# Mutations at the interface between an antibody Fv and SpoVG

## The starting design and its binding site

The starting design was an antibody Fv modelled against the strands and adjoining loops of the bacterial septation protein SpoVG. All structures and effects described here came from computational prediction, and real binding may differ.

Target sequence: MRPKAKKQQQNQERKEVSKMFEVSRIHRIEGNDTLKAFVDIKVADCVLIKGLRVMATKDDTLFVAMPSQKAEDGKYYPTVKPLSKEANQELQDAVLAAYNE

Starting design: VH: QVQLQQSGPRLVRPSQTLSLTCAISGDSVSSSSSSWSWIRQSPSRGLEWLGRTFYYGQFYNDYAVSVKSRITVNPDTSRNQFTLQLNSVTPEDTALYYCARSKGTDFYPIESDFDYWGQGTLVTVSS VL: QSALTQPASVSGSPGQSITISCTGTSSEVRIGEDVNWYQQHPDKAPKVLLYEVSQRPSGVSSRFSGSKSGNTASLTISGLQAEDQADYHCSSELRNGPIVFGGGTKLTVL

The two are predicted to dock like this:
């Protein structure tokens, strides 16, 4: 018999949708093919991470780039790293949903 | 020490363009950690952010909705300054105009706290 | 109407503490995570007093403190002094922009 398991899974899914990543600010950039926005997020309602970017590929597919720091070699290196593909996807989804509102 | 020095005419006729210049010392208009704004102040509307320019690989602009159709903010790297152009002015544009810097973190220039301000220029729009 | 509401005036006597509030205008127009405060004396440009809700720039007295709870940020001035008589402005960048200022609060020191 499975009704209780379905309710637990649905309740867990609602809790999992409650925000590990919440967008606190979106600063949209107009007139640029590549950089679309700067974004700040709260993580677990206790850490504010500033300087994420919404970027577009040449195919106009949007993605979120992590905050970066310029090294002495002139290249940019991320200072924030999601620790799993699943965490990265949750972050990507939260930011892009807010950007598209 | 950062200093912002404003210049420009103080009287502008209706329908003309208001133009102001802000010269920067102690920082660079092309700094990747700073942004450069124009803010005005009037008795009826208080402080009002108008727009900014900032550098992130190239220069970008960002304008308040209320003036977006009439405003341009231009950086000038050779003179280390930035300008305001506000087209088609009316007496409602009469205000004390300030330029201001906002200092972000490394390679994230857009914050909203203004740590250095110019001296202010009172611009009157009148026939 | 500003998207951020401040009281038009507050007053206090020397030595007292006073608090100035800065509130988003509705549940739909919410104050941002970062809030800044500026002090402005007559005929002077505003001067940043606090940034990121509660951080003091170098040179700003520890008598100035800030906090935020829900949709309201607060500036508290303890040990009120005559030179604190000025206008006080809050500002924030709303979730979708733009940068907004509160309407300002005139502080009178009695």
């Amino acid at each position: 018999m499975r009704p209780k398991a379905k309710k637990q899974q649905q309740n867990q899914e609602r809790k999992e949708v409650s925000k590990m990543f919440e967008v606190s600010r979106i600063h949209r950039i107009e007139g640029n093919d590549t950089l679309k926005a700067f974004v700040d997020i709260k993580v677990a309602d206790c850490v504010l991470i500033k300087g994420l970017r919404v970027m577009a590929t040449k195919d106009d597919t949007l993605f979120v780039a992590m905050p970066s720091q310029k090294a002495e070699d002139g290249k940019y290196y991320p200072t924030v790293k999601p620790l799993s593909k699943e965490a990265n996807q949750e972050l990507q989804d939260a930011v892009l949903a807010a950007y598209n509102e | 020490q950062v200093q912002l020095q404003q210049s420009g005419p103080r009287l502008v006729r209706p329908s003309q363009t208001l133009s102001l210049t802000c010269a920067i010392s102690g920082d660079s208009v092309s700094s990747s950690s700073s942004s450069w704004s124009w803010i005005r102040q009037s008795p009826s509307r208080g402080l009002e952010w108008l727009g900014r320019t900032f550098y992130y690989g190239q220069f970008y602009n960002d304008y308040a909705v209320s003036v977006k159709s009439r405003i341009t903010v231009n950086p000038d790297t050779s003179r280390n300054q930035f300008t305001l152009q506000l087209n088609s002015v009316t007496p409602e544009d009469t205000a004390l105009y300030y330029c201001a810097r906002s200092k972000g973190t490394d390679f994230y220039p857009i914050e909203s706290d203004f740590d250095y301000w110019g001296q202010g220029t009172l611009v009157t729009v009148s026939s | 109407q500003s998207a951020l509401t401040q009281p038009a005036s507050v007053s206090g006597s020397p030595g007292q503490s006073i608090t100035i509030s800065c509130t988003g205008t509705s549940s739909e127009v919410r104050i941002g995570e970062d809030v800044n405060w500026y002090q402005q004396h007559p005929d002077k440009a505003p001067k940043v007093l606090l940034y990121e809700v509660s951080q003091r720039p170098s040179g700003v007295s520890s008598r100035f403190s800030g906090s935020k709870s829900g949709n309201t940020a607060s500036l508290t001035i303890s040990g009120l002094q005559a030179e604190d008589q000025a206008d006080y402005h809050c500002s924030s960048e709303l979730r979708n922009g733009p940068i907004v200022f509160g309407g300002g609060t005139k502080l009178t020191v009695l």

Binder residues are prefixed H: (heavy chain) or L: (light chain), and target residues have no prefix. Numbering is sequential along each chain.

CDR-H3 lay across the target strands, with H:Y108 hydrogen bonded to R25 and D40, and H:I110 resting against H27 and F38. CDR-H2 reached the loop containing I29, N32 and L35. Acidic binder residues met basic target residues: H:E111, L:D34 and L:E52 surrounded K50, L:E33 paired with K42, and L:E93 paired with R25. In CDR-L3, L:R95 engaged V23, I26 and E101.

## CDR-H3 and CDR-L3

The first mutant changed F to T at position H:107 and outperformed the starting design in silico. The phenylalanine in CDR-H3 had leaned against Q69, K70 and Y76. Threonine stayed in contact with Y76, settled against S68 and hydrogen bonded to its backbone, suggesting that a compact side chain fitted this edge of the site better. This mutant became the working design.

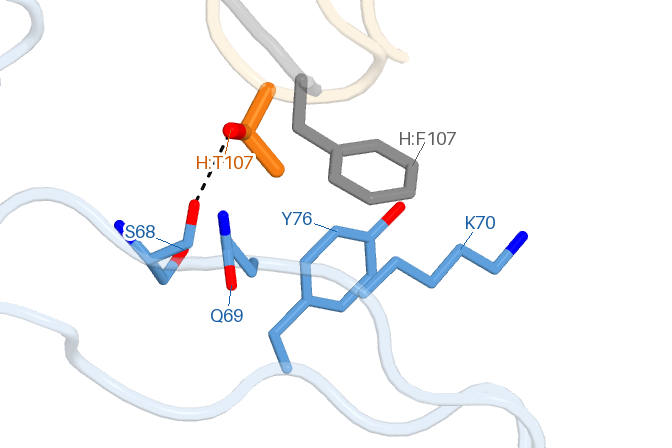
F to T at H:107 is shown with the old side chain in gray, the new one in orange, and target residues S68, Q69, K70 and Y76 in blue. The close-ups each come from a single predicted structure, whose polar contacts are dashed; the description keeps to bonds found in a majority of the models.

With R to W at position L:95, the Fv was predicted to bind more weakly. Arginine had formed a salt bridge with E101 and hydrogen bonds to the backbone of V23 and I26. Tryptophan replaced these with nonpolar contact at V23 and A98. New salt bridges from H:E111 and L:D34 to R25 apparently did not compensate.

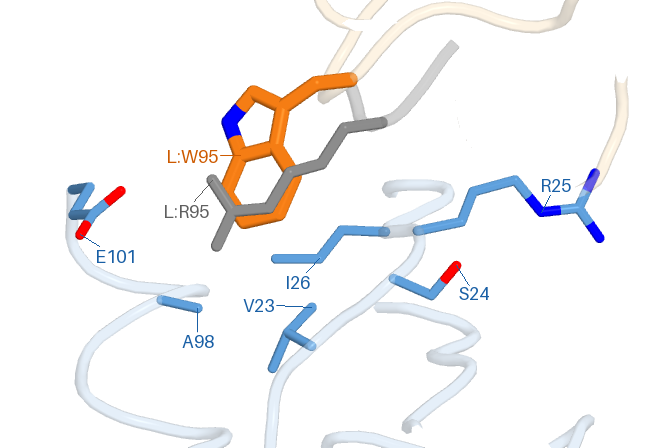
R to W at L:95 is shown with target residues V23 to I26, A98 and E101.

R to F at position L:95 also underperformed the working design in silico. Phenylalanine lay along V23, S24 and R25 and preserved the main-chain bond with I26, while L:D34 gained a salt bridge to R25. Both aromatic residues gave up the bonds to E101 and V23, which probably accounted for the preference for arginine.

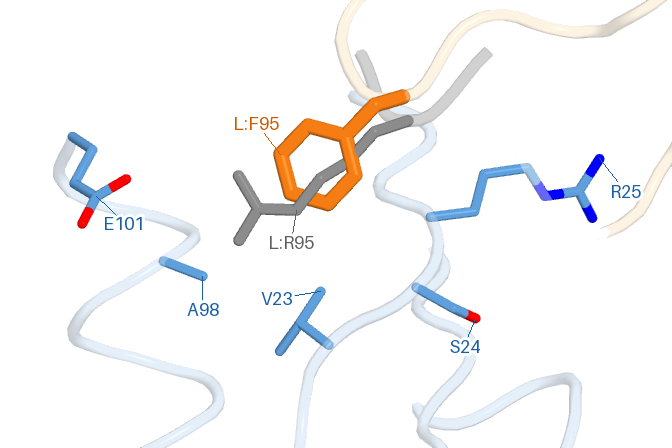
R to F at L:95 is shown with target residues V23, S24, R25, A98 and E101.

Changing T to N at position H:107 left predicted binding about the same. Asparagine touched Y76 but lost the contact and hydrogen bond with S68, and elsewhere L:E93 gained a hydrogen bond to H27. The bond to S68 therefore seemed dispensable, although the working design kept threonine.

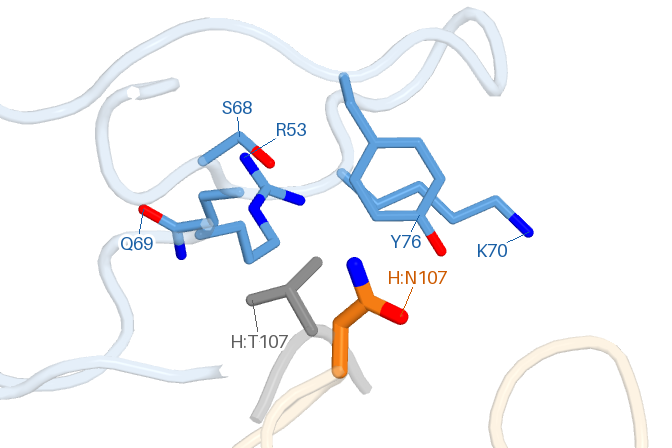
T to N at H:107 is shown with target residues R53, S68, Q69, K70 and Y76.

E to D at position H:111 performed on a par with the working design in silico and was not adopted. Aspartate, though shorter, still formed the salt bridge with K50. The pairing of L:E52 with K50 and the hydrogen bond from H:R52 to H27 disappeared at no evident cost.

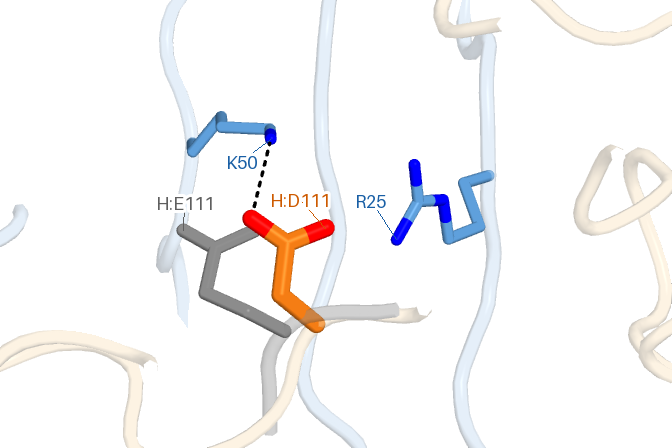
E to D at H:111 is shown with target residues R25 and K50.

The mutant with P to T at position H:109 was predicted to bind more weakly. Proline had rested on F38, whereas threonine contacted K50. Its neighbours changed too: H:T107 lost its bond to S68 and its contact with Y76, and H:Y108 met Y76 but lost its hydrogen bond to R25. The rigid proline may have held CDR-H3 in a shape that positioned these residues.

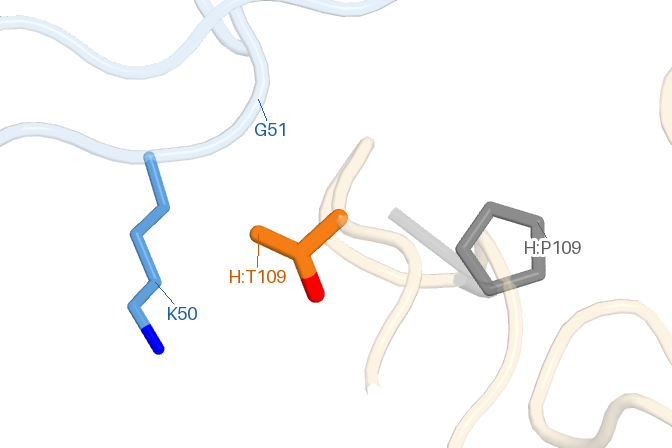
P to T at H:109 is shown with target residues K50 and G51, with the old binder laid onto the new pose.

In CDR-L3, N to W at position L:96 underperformed in silico. Asparagine had hydrogen bonded to R28. Tryptophan instead spread over I26, R28, A98 and E101, and the salt bridge between L:E52 and K50 was lost. The large ring may have disturbed the seating of the light chain despite covering more of the target.

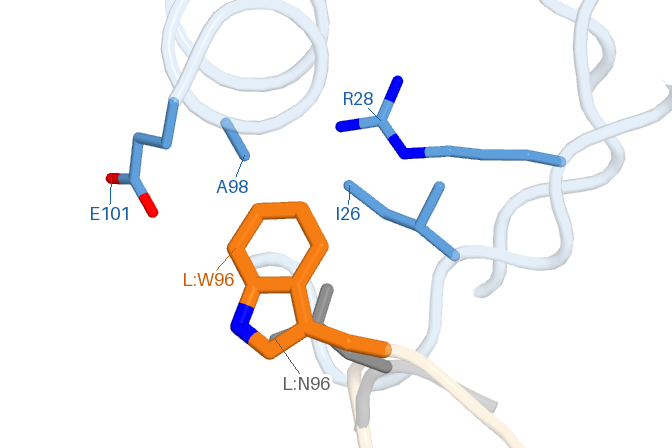
N to W at L:96 is shown with target residues I26, R28, A98 and E101.

## CDR-H2 and the light-chain loops

F to Y at position H:54 gave a mutant that was predicted to bind more tightly, and it became the working design. Phenylalanine had sat against I29, while tyrosine only grazed H27 and I29. Its hydroxyl offered a possible partner for the polar H27, but the contacts in this model did not explain the gain.

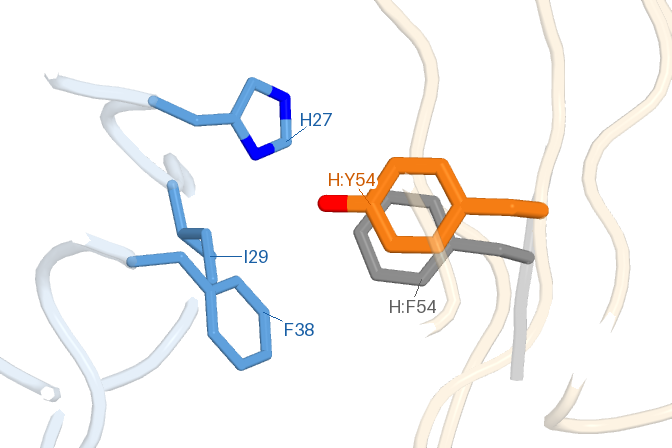
F to Y at H:54 is shown with target residues H27, I29 and F38.

In CDR-L1, E to D at position L:33 made no appreciable difference in silico. Both acids formed a salt bridge with K42. The shorter aspartate exchanged contact with L48 for contact and a hydrogen bond with S24, apparently an even trade, and glutamate was retained.

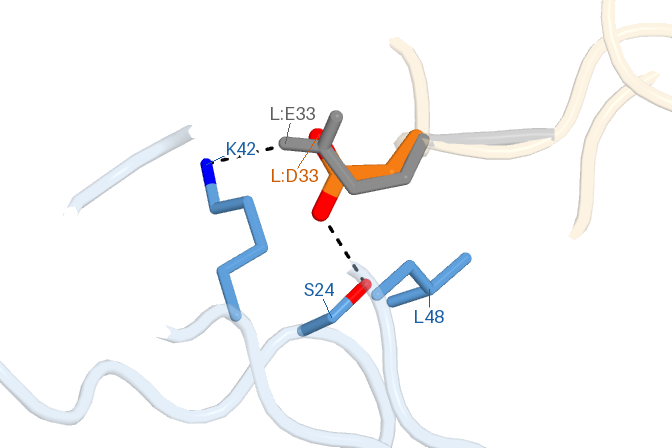
E to D at L:33 is shown with target residues S24, K42 and L48.

R to F at position L:95, now in the design carrying H:Y54, was predicted to bind far more weakly. Phenylalanine contacted V23, S24 and I26 and kept the main-chain bond to I26, but again forfeited the bonds to E101 and V23. L:N96 also lost its hydrogen bond to R28. Neither a new salt bridge from L:D34 to R25 nor the separation of H:R52 from the like-charged R25 appeared to offset these losses.

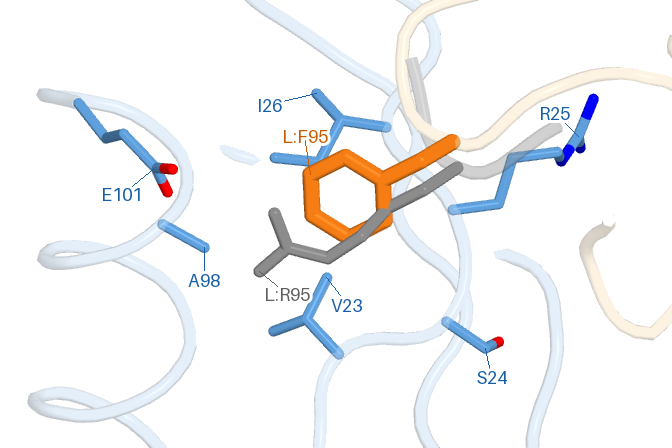
R to F at L:95 is shown with target residues V23 to I26, A98 and E101.

E to V at position L:93 outperformed the working design in silico and was carried forward. Valine remained against R25 without the salt bridge that glutamate had made. H:Y108 shifted its contact from F38 to D40, and the hydrogen bonds from H:D62 to H27 and from L:N96 to R28 were lost. These changes offered no clear explanation. One possibility is that stripping water from the glutamate cost more than its salt bridge returned, whereas valine could lie against the arginine without that penalty.

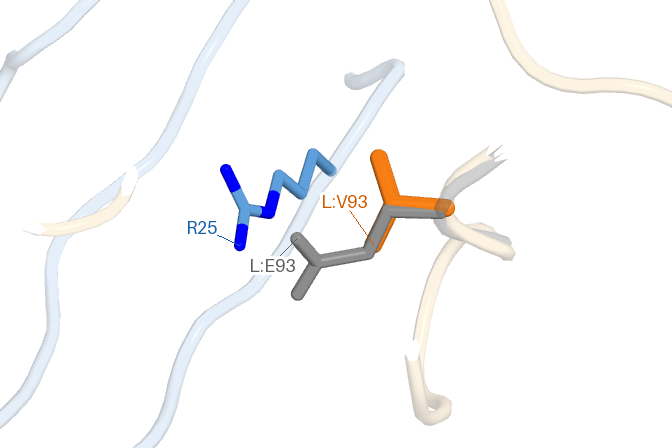
E to V at L:93 is shown with target residue R25.

With Y to N at position H:60, predicted binding was essentially unchanged. Tyrosine had lain against I29 and N32 and hydrogen bonded to N32, while asparagine only brushed I29. This contact between CDR-H2 and the target loop thus seemed to contribute little. The working design kept tyrosine.

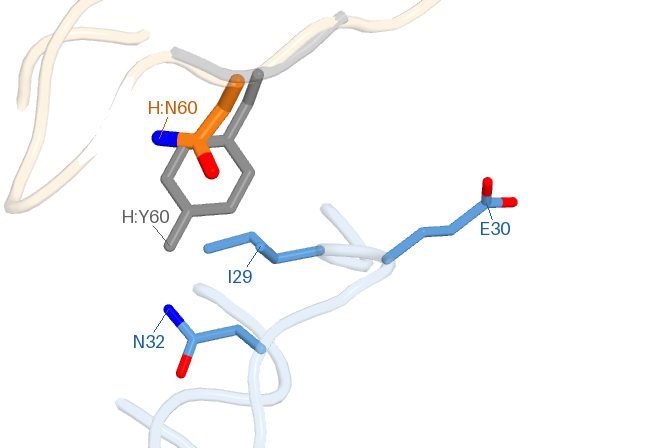
Y to N at H:60 is shown with target residues I29, E30 and N32.

E to D at position L:33, repeated in the presence of L:V93, was again neutral in silico and was not adopted. Aspartate hydrogen bonded to S24 and this time kept the contact with L48. The salt bridge to K42 persisted, suggesting that the flexible lysine could accommodate either length of acid.

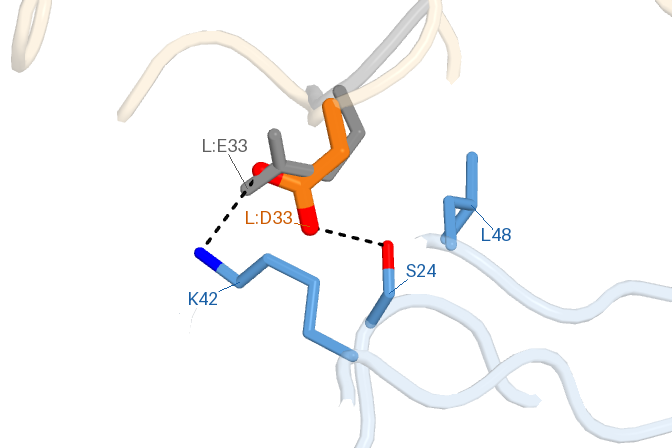
E to D at L:33 is shown with target residues S24, K42 and L48.

## The tip of CDR-H3

The mutant with T to I at position H:107 roughly matched the working design in silico, and threonine stayed. Isoleucine touched S68 but lost the hydrogen bond to its backbone and the contact with Y76. Since asparagine and isoleucine each matched threonine, the earlier gain probably owed more to removing the phenyl ring than to any particular bond.

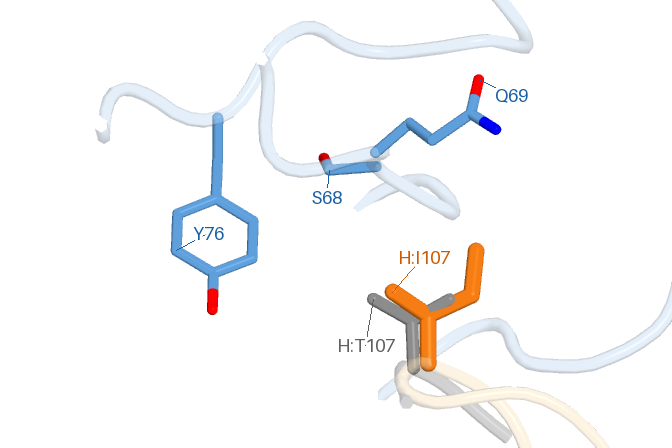
T to I at H:107 is shown with target residues S68, Q69 and Y76.

Y to I at position H:108 underperformed in silico. Isoleucine remained against K50 and G51 but could not reproduce the hydrogen bonds from tyrosine to R25 and D40. H:I110 also lost its packing against R25, and L:R95 lost its bond to V23, although H:R52 no longer crowded R25. The reach and hydroxyl of tyrosine appeared to suit this charged patch better than a short aliphatic group.

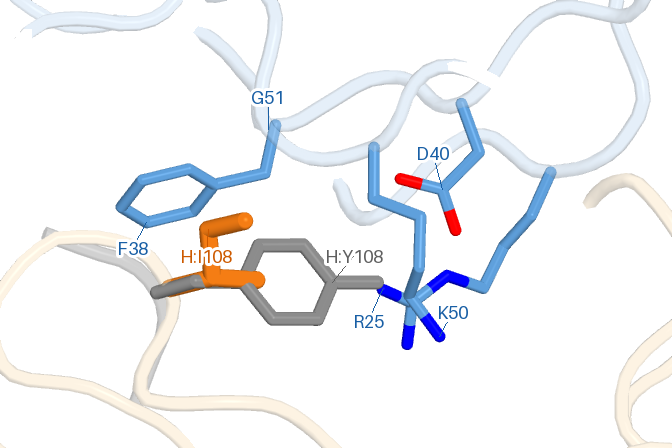
Y to I at H:108 is shown with target residues R25, F38, D40, K50 and G51.

After mutation of I to Y at position H:110, the Fv was predicted to bind more weakly. Tyrosine kept the backbone hydrogen bond to R25 and the contacts with H27 and F38, but no longer nestled against R25. H:P109 parted from F38 and H:Y60 lost its packing against N32, suggesting that the larger ring fitted poorly and displaced other residues.

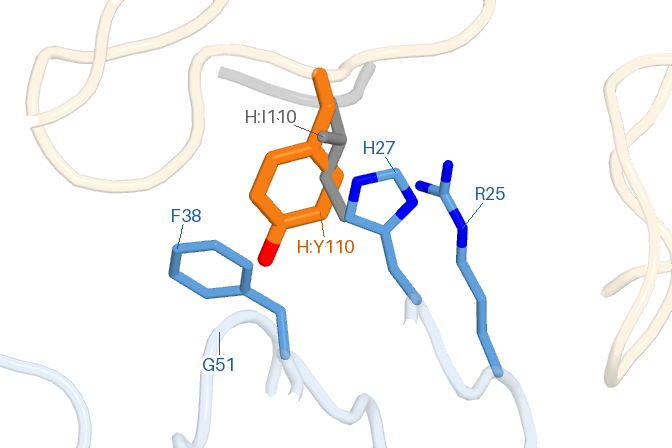
I to Y at H:110 is shown with target residues R25, H27, F38 and G51.

## The interface as a whole

The best design of the series combined F to T at position H:107, F to Y at position H:54 and E to V at position L:93. It outperformed the starting design in silico by a wide margin, and its interface was predicted with confidence. In this model H:Y54 lay against H27 and hydrogen bonded to it, a plausible basis for its benefit.

Final design: VH: QVQLQQSGPRLVRPSQTLSLTCAISGDSVSSSSSSWSWIRQSPSRGLEWLGRTYYYGQFYNDYAVSVKSRITVNPDTSRNQFTLQLNSVTPEDTALYYCARSKGTDTYPIESDFDYWGQGTLVTVSS VL: QSALTQPASVSGSPGQSITISCTGTSSEVRIGEDVNWYQQHPDKAPKVLLYEVSQRPSGVSSRFSGSKSGNTASLTISGLQAEDQADYHCSSVLRNGPIVFGGGTKLTVL

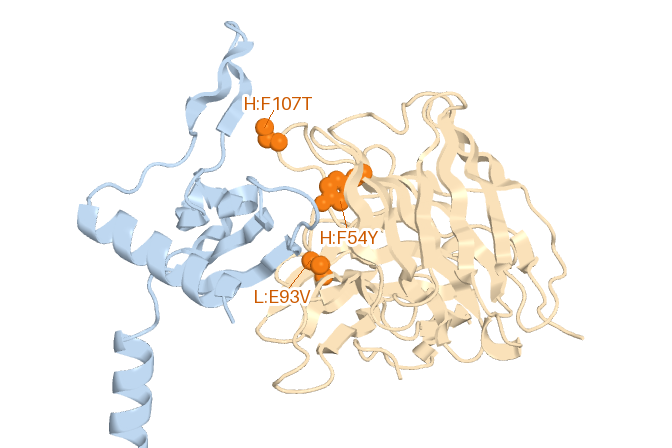
The final complex is shown with the target in pale blue, the binder in pale orange, and the side chains that differ from the start as orange spheres.

Overall, the predictions favored a binder that held the SpoVG strands through CDR-H3 and CDR-L3. They preferred a hydrogen-bonding tyrosine at H:108 facing R25 and D40, proline at H:109 against F38, and a branched aliphatic residue at H:110 among R25, H27 and F38. They also favored arginine at L:95 to reach E101 and the backbone of V23, a small nonpolar residue at L:93, tyrosine at H:54, and a compact, nonaromatic residue at H:107. Acids faced K42 and K50 throughout, with either length tolerated at L:33 and H:111, and H:60 did not need its ring.

The predictions disfavored aromatic residues at L:95, L:96, H:107 and H:110, as well as the replacements tried for H:Y108 and H:P109. On this charged surface, well-placed polar groups and modest nonpolar side chains were computed to serve better than added bulk.